# A minibinder against a Vibrio GspS/AspS pilotin

The binder covered a largely hydrophobic surface of the target, a GspS/AspS family pilotin from Vibrio. Helices and strands formed this surface together, with charged side chains at its edges and the N-terminal loop alongside.

Target sequence: MPQDLGALTLVGAKSKANIVTLVLVKKKTVDMDRLVARVTVSFCENIEIRPLLEYGISYRIFTLGKNDKVENINVVSLAKCSS

Starting binder, 94 residues: DDDDEDIVAAALRFYNDEREILSRDGNGDDDDEVLIKLLTVLFVIANFAPRSNFKNDDDDEFFRALLDDDDDDDNDRFLRRFRSALRLLRRVLA

Computed backbone of the complex, before any changes:
């Protein structure tokens, strides 16, 4: 890391207590709420990933903007699959 | 480790499948590229996440833990495996 993902750069990752945390940096404007909602739909329907969510694994995604300030905090978890 | 290579191979299949679906149904949405890459990263990282206790969900405590640099060997091993997997996936993530 860092890992370029196009409009975002992955700058950190941590795993503790069934929570996987990612820290991303915006390279340009990204609607993180919409992006993570699309991620959630894909993962809730994926036969390989959904069991991990059912086991209790969740993602917390922190997105930094200007001055390394956290602009977005998004969660992917099984609870989101039912909404 | 052989399990790590299996995880990378599964991630490559996942990436290629999602890219094909989006190239047919997506219409050059600027967010499609970052979506596929983020999905692939999340797919990989979930397969390396260690099993853990099932209790702590406090954002403030989490921020302190993120800043705290005294994590155990399990997190270090996780990061090494994750970084190695990202290197093998660099062609699709670049």
């Amino acid at each position: 890391m860092p890992q370029d993902l196009g409009a975002l750069t992955l700058v950190g990752a941590k795993s503790k207590a069934n929570i996987v945390t990612l820290v991303l940096v915006k390279k340009k404007t990204v609607d993180m709420d919409r992006l993570v909602a699309r991620v959630t739909v894909s993962f809730c329907e994926n036969i390989e990933i959904r069991p991990l969510l059912e086991y209790g694994i969740s993602y917390r995604i922190f997105t930094l903007g200007k001055n390394d300030k956290v602009e977005n905090i998004n969660v992917v978890s099984l609870a989101k699959c039912s909404s | 480790d052989d399990d790590d290579e299996d995880i990378v191979a599964a991630a490559l299949r996942f990436y290629n499948d999602e890219r094909e679906i989006l190239s047919r149904d997506g219409n050059g949405d600027d967010d499609d590229e970052v979506l596929i890459k983020l999905l692939t990263v999340l797919f990989v990282i979930a397969n390396f996440a260690p099993r853990s206790n099932f209790k702590n969900d406090d954002d403030d405590e989490f921020f302190r833990a993120l800043l705290d640099d005294d994590d155990d060997d399990d997190n270090d091993r996780f990061l090494r495996r994750f970084r190695s997997a990202l290197r093998l996936l660099r062609r699709v993530l670049a």

Every structure and outcome here was computed, and none was measured at the bench. Each mutant was made from the best design so far, the template, and compared with it.

## The loop after helix 2, and helix 1

The first mutant was p.Asn53Arg/p.Phe54Ala, in the binder's loop after helix 2. Asn53 had grazed target Asn18, and Phe54 had no consistent partner. The model flagged the pair as probably tighter than the start, and it became the template. Arg53 and Ala54 only brushed target Tyr55 and Ala17, respectively. Elsewhere, binder Phe14 and Glu18 engaged target Phe43 and Ser42, so the benefit may have been indirect.

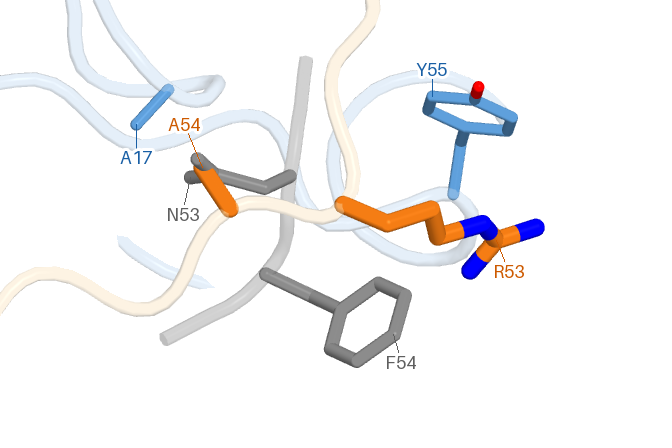
The p.Asn53Arg/p.Phe54Ala sites with target Ala17 and Tyr55, showing old side chains in gray, new ones in orange and target residues in blue. Throughout, dashed lines are the polar contacts of just the one model drawn; the text goes by what most predictions agree on, which may be fewer bonds.

In helix 1, p.Ala10Gly removed a methyl group that lay lightly against target Glu48. This was likely a setback. Gly10 made no lasting contact, and binder Leu42 lost its backbone hydrogen bond to target Tyr59. Glycine may have loosened the helix.

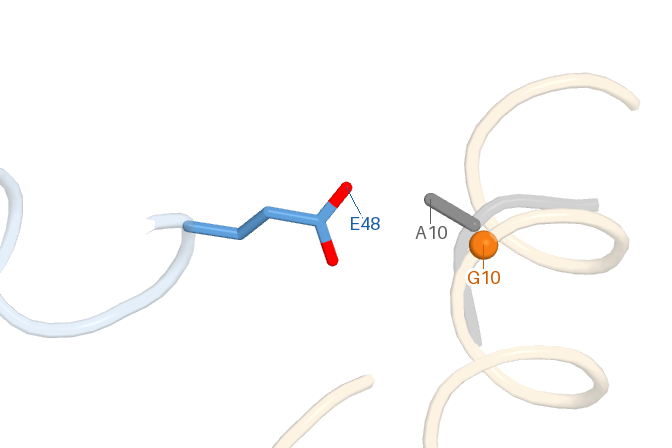
The p.Ala10Gly site with target Glu48.

## The start of helix 2

The substitution p.Asp31Glu lengthened a binder acid that only skimmed target Arg34, Leu35 and Arg38. Predicted binding was stronger, and the mutant became the template. Glu31 formed salt bridges with both arginines, while binder Asp29 gave up its own and Asp30 paired with target Lys28. The extra methylene presumably brought the carboxylate within better reach.

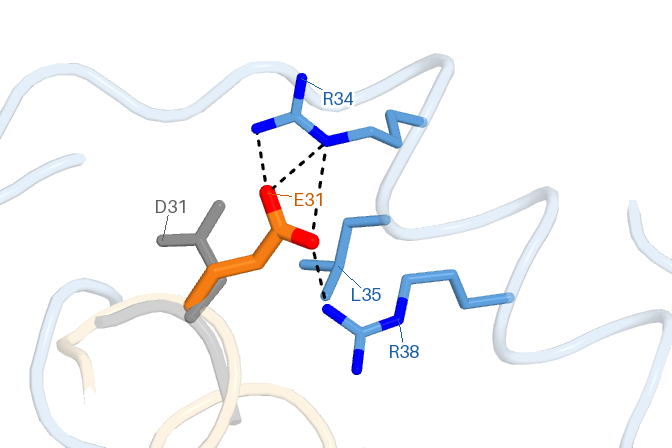
The p.Asp31Glu site with target Arg34, Leu35 and Arg38.

## The loop and the flanks of helix 2

Binder Pro50, in marginal contact with target Ser15 and Asn18, was replaced in p.Pro50Ala. The model flagged this as probably far looser. Ala50 lay near target Leu52 and Ile57 instead, binder Arg51 left target Tyr55, and binder Ser52 lost a hydrogen bond to target Asn18. The rigid proline had probably held its neighbors in position.

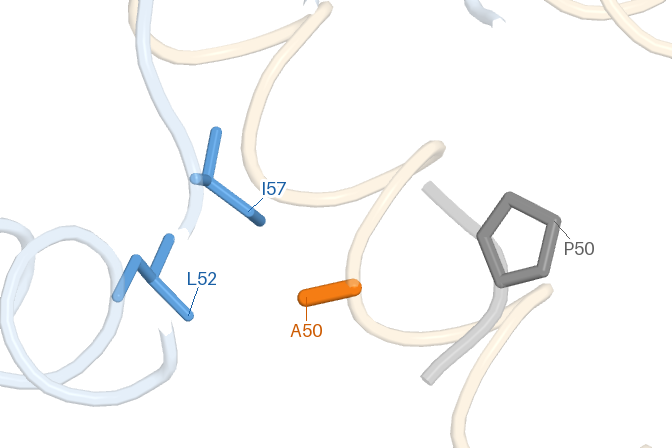
The p.Pro50Ala site with target Leu52 and Ile57, the old binder laid onto the new pose.

The mutant p.Phe43Glu/p.Pro50Phe/p.Arg53Trp changed that proline along with binder Phe43, which rested on target Glu48 and Ile49, and Arg53, which lay against target Tyr55. It was likely a severe setback, and the model could not place the binder reliably. An acid facing Glu48 and the missing proline were both plausible causes.

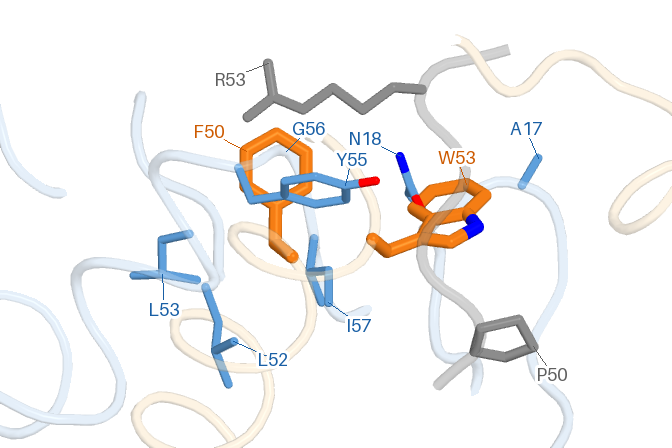
The p.Arg53Trp and p.Pro50Phe sites near target Asn18, Leu52, Tyr55 and Ile57, the mutant laid onto the earlier design's pose.

In p.Arg13Glu/p.Lys37Glu/p.Asp70Tyr, binder Arg13 had grazed target Glu48, Lys37 had leaned on target Leu5, and Asp70 had formed a salt bridge with target Lys14. Predicted binding was far weaker, again without a trustworthy pose. Setting an acid near Glu48 and removing Lys14's partner may both have hurt, but no substitution was tested separately.

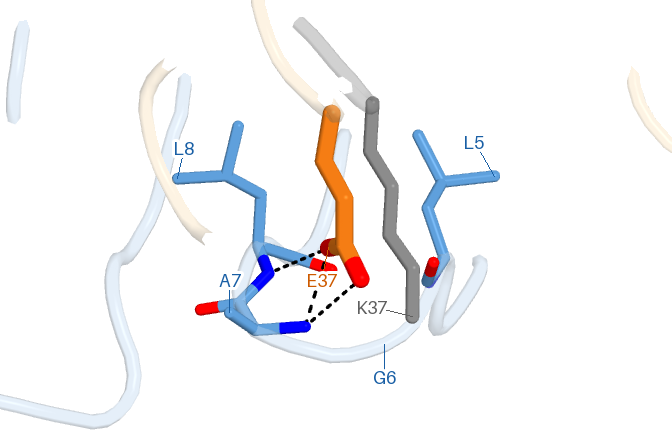
The p.Lys37Glu site with target Leu5, Gly6, Ala7 and Leu8.

## Helix 4 and the central patch

In binder helix 4, p.Leu79Gln replaced a leucine seated on target Ala13. It came out as probably looser than the template. Gln79 hydrogen-bonded to the Ala13 backbone, while binder Leu42 and Ala46 lost contact with target Val39 and Tyr59, respectively. The polar bond apparently did not repay the lost hydrophobic packing.

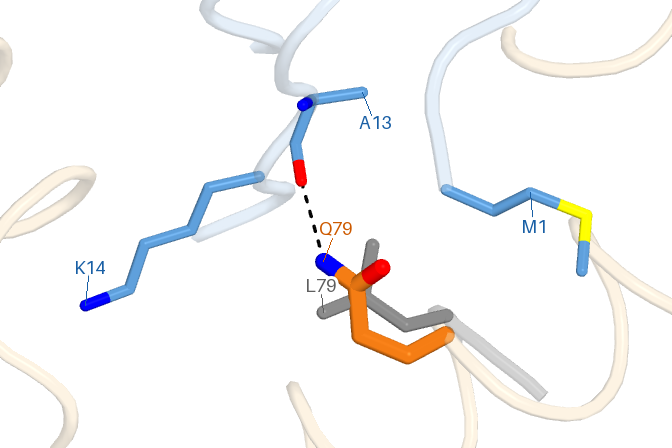
The p.Leu79Gln site with target Met1, Ala13 and Lys14.

The mutant p.Leu39Met/p.Ala46Gly/p.Phe48Val lay wholly in helix 2. Binder Leu39 had covered target Val39, Ser42 and Phe43, Ala46 had met target Tyr59, and Phe48 had no regular partner. It was likely an improvement and became the template. Met39 kept target Val39 and Phe43, Gly46 just reached target Leu52 and Tyr59, and Val48 stayed clear. Flexible methionine or smaller glycine may have eased the fit, but the contacts offered no clear explanation.

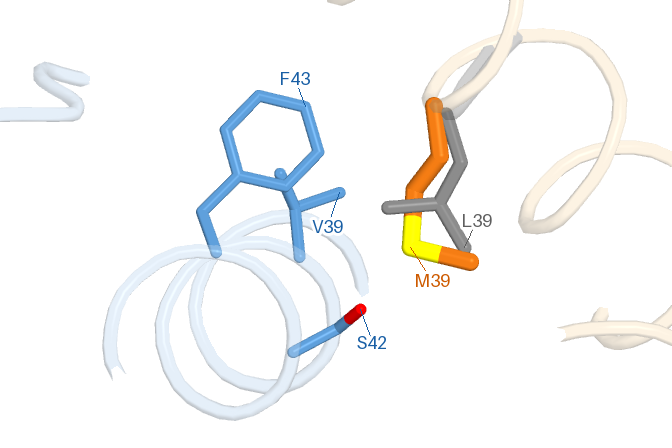
The p.Leu39Met site with target Val39, Ser42 and Phe43.

In p.Ala54Leu/p.Leu86Gln, binder Ala54 had no persistent contact and Leu86 had rested against target Gln3. Predicted binding was far weaker. Leu54 brushed target Ala17, and Gln86 hydrogen-bonded to target Gln3 and the backbone of Met1 and Pro2. Meanwhile binder Arg13, Phe14 and Glu18 lost their contacts with target Glu48, Phe43 and Ser42. Those losses from helix 1 may have outweighed the new bonds.

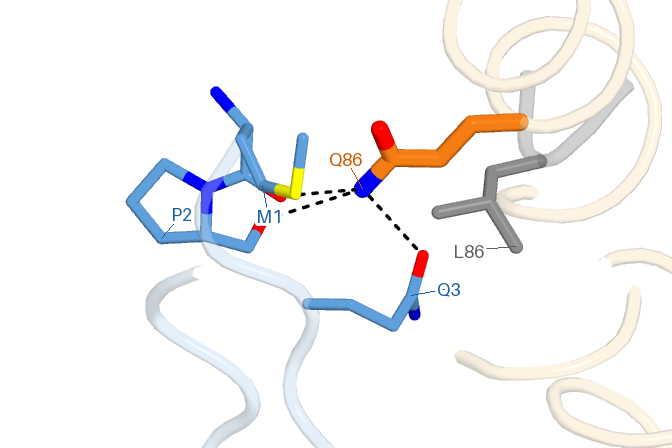
The p.Leu86Gln site with target Met1, Pro2 and Gln3.

The pair p.Phe43Tyr/p.Arg51Tyr altered the binder's ring on target Glu48 and Ile49 and its arginine across target Tyr55 and Ile57. The model flagged it as probably much looser. Tyr43 kept Ile49 and hydrogen-bonded to Glu48, but Tyr51 found no stable partner, and binder Phe14 shifted from target Phe43 to Ile49. Either the detached loop residue or that shift could have been responsible.

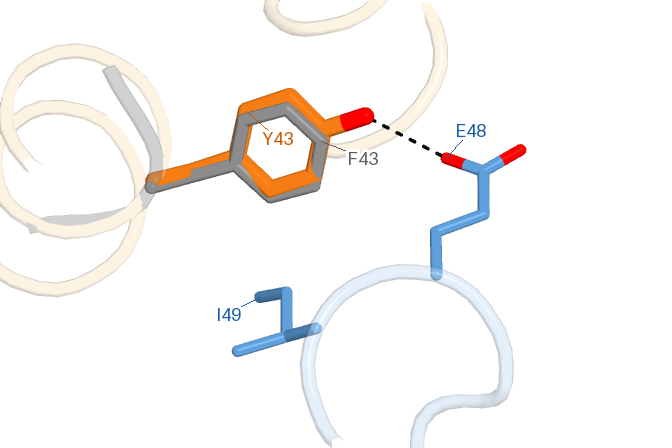
The p.Phe43Tyr site with target Glu48 and Ile49.

## Along helix 2 and its following loop

In p.Glu33Arg/p.Val34Ala, binder Glu33 had skimmed target Leu5 and Gly6, while Val34 had nestled among target Leu5, Leu8 and Leu35. This was likely a wash, and the template stayed. Arg33 made no steady contact, and Ala34 only grazed target Leu5, Ala7 and Leu8. Valine's packing seemed dispensable, unless the arginine masked its loss.

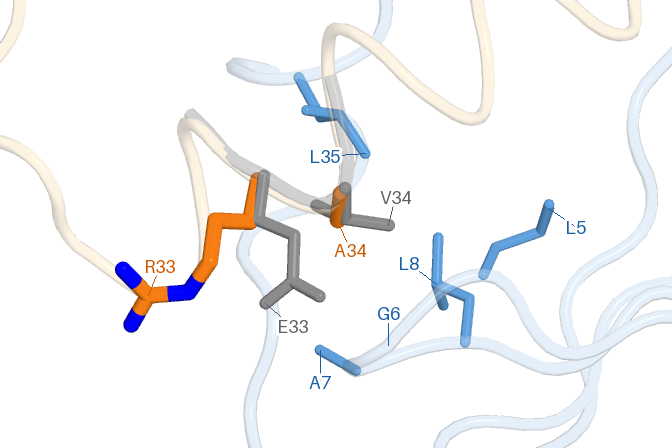
The p.Glu33Arg/p.Val34Ala sites with target Leu5, Gly6, Ala7, Leu8 and Leu35.

The mutant p.Asp17Gln/p.Glu33Pro/p.Pro50Ala changed binder Asp17, which had no regular partner, and the lightly engaged Glu33 and Pro50. Predicted binding was weaker. Gln17 brushed target Asn46, Pro33 stayed clear, and Ala50 settled on target Ile57. Binder Asp29 regained its salt bridges as Glu31 lost the one to target Arg38. Losing Pro50 could account for the decline, though why it was milder than with p.Pro50Ala alone was unclear.

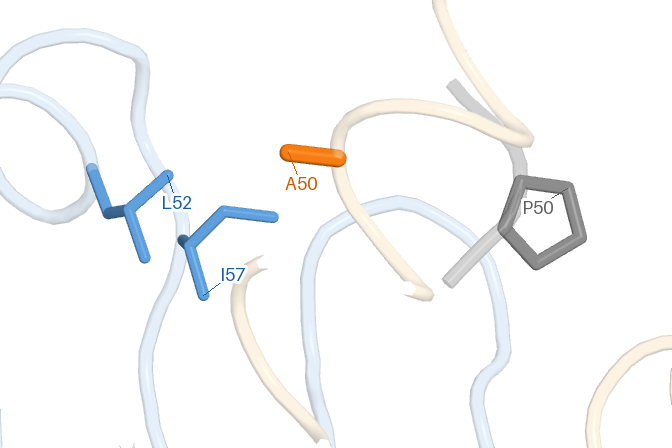
The p.Pro50Ala site in the triple mutant with target Leu52 and Ile57, the old binder laid onto the new pose.

In p.Lys37Arg/p.Pro50Ala, the same proline substitution accompanied a change to the binder lysine lying on target Leu5. The pair was flagged as probably far looser. Arg37 preserved the Leu5 contact, but Ala50 moved onto target Tyr55 and Ile57. Binder Arg51 lost Tyr55, and Ser52 lost target Ala17 and Asn18, which pointed toward the loop as the cause.

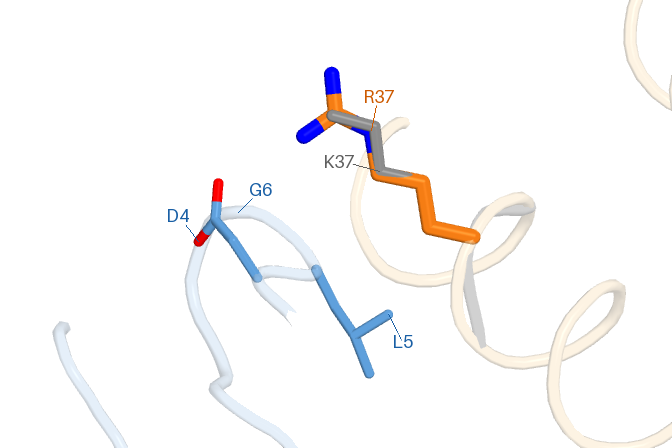
The p.Lys37Arg site with target Asp4, Leu5 and Gly6.

The pair p.Val34Ile/p.Gly46Ala added a methyl group to both binder Val34, among the three target leucines, and Gly46, near target Leu52 and Tyr59. It was likely a setback. Ile34 exchanged target Leu5 for Ala7, and Ala46 again pressed on Tyr59. Contacts were gained elsewhere too, so they did not explain the result. Slight crowding at either site was possible.

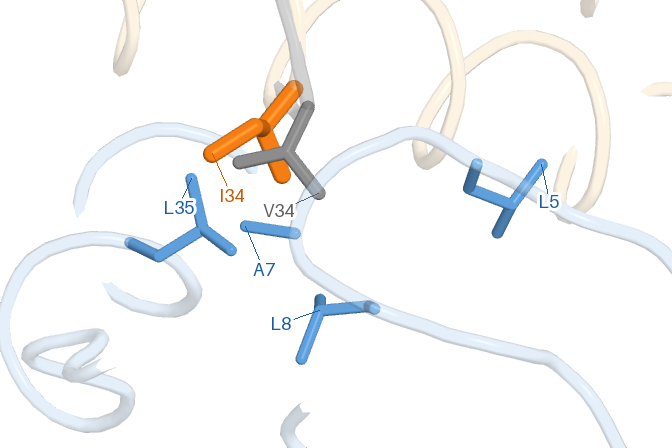
The p.Val34Ile site with target Leu5, Ala7, Leu8 and Leu35.

On this template, p.Pro50Ala alone removed the proline beside target Ser15 and Asn18. Predicted binding was far weaker. Ala50 again took over target Tyr55 and Ile57, and binder Arg51 and Ser52 lost the same contacts as in p.Lys37Arg/p.Pro50Ala. The proline substitution was thus enough to produce that rearrangement.

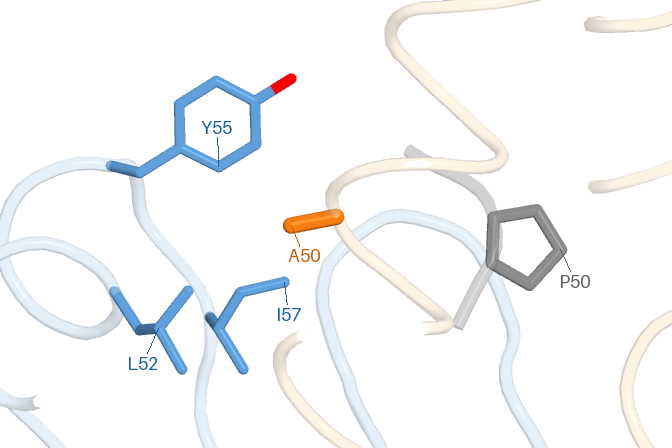
The p.Pro50Ala site with target Leu52, Tyr55 and Ile57, the old binder laid onto the new pose.

The substitution p.Leu35Glu put an acid in place of binder Leu35, which sat against target Leu35, Arg38 and Val39. It was flagged as probably much looser. Glu35 formed a salt bridge with Arg38 but lost Val39, and binder Phe14 and Glu18 left target Phe43 and Ser42. The bridge probably could not offset the cost of bringing a charge onto this hydrophobic patch.

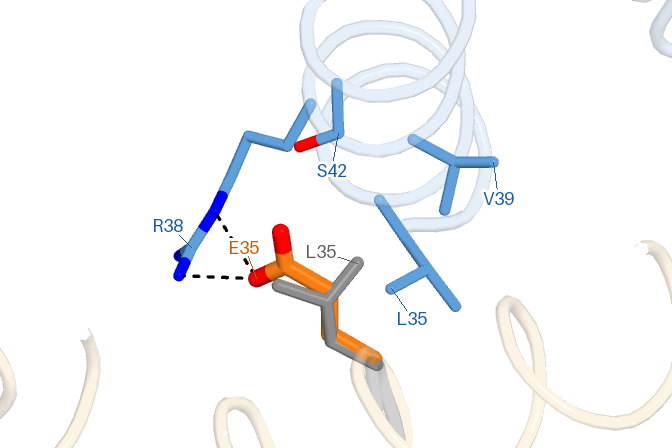
The p.Leu35Glu site with target Leu35, Arg38, Val39 and Ser42.

## The whole interface

The best design carried p.Asp31Glu/p.Leu39Met/p.Ala46Gly/p.Phe48Val/p.Asn53Arg/p.Phe54Ala. It was predicted to bind far better than the start, with a confidently modelled interface.

Final binder: DDDDEDIVAAALRFYNDEREILSRDGNGDDEDEVLIKLMTVLFVIGNVAPRSRAKNDDDDEFFRALLDDDDDDDNDRFLRRFRSALRLLRRVLA

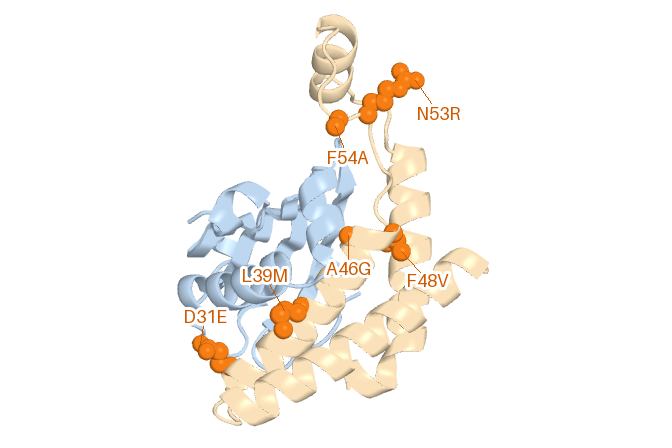
The final complex, with the target pale blue, the binder pale orange and side chains that differ from the start as orange spheres.

The predictions favored a hydrophobic face on binder helix 2, with Leu35, Leu38, Met39, Leu42, Phe43 and Ile45 covering the target's Val20, Leu22, Leu35, Val39, Phe43, Ile49 and Tyr59. They also favored leucine at binder position 79, against target Ala13, and proline at 50, apparently to position binder Arg51 and Ser52. Small residues at 46 and 54 were preferred only in combination with other substitutions.

At the edges, the predictions favored complementary charge, most clearly binder Glu31 reaching target Arg34 and Arg38. Binder Arg13 paired with target Glu48, and helix 1 added Phe14 on target Phe43 and Glu18 on target Ser42, two contacts lost in several of the poorest mutants.

The changes to avoid, by these predictions, were replacing binder Pro50, putting glycine at position 10, and trading the leucines at 35 or 79 for polar side chains, even ones that made a new salt bridge or hydrogen bond.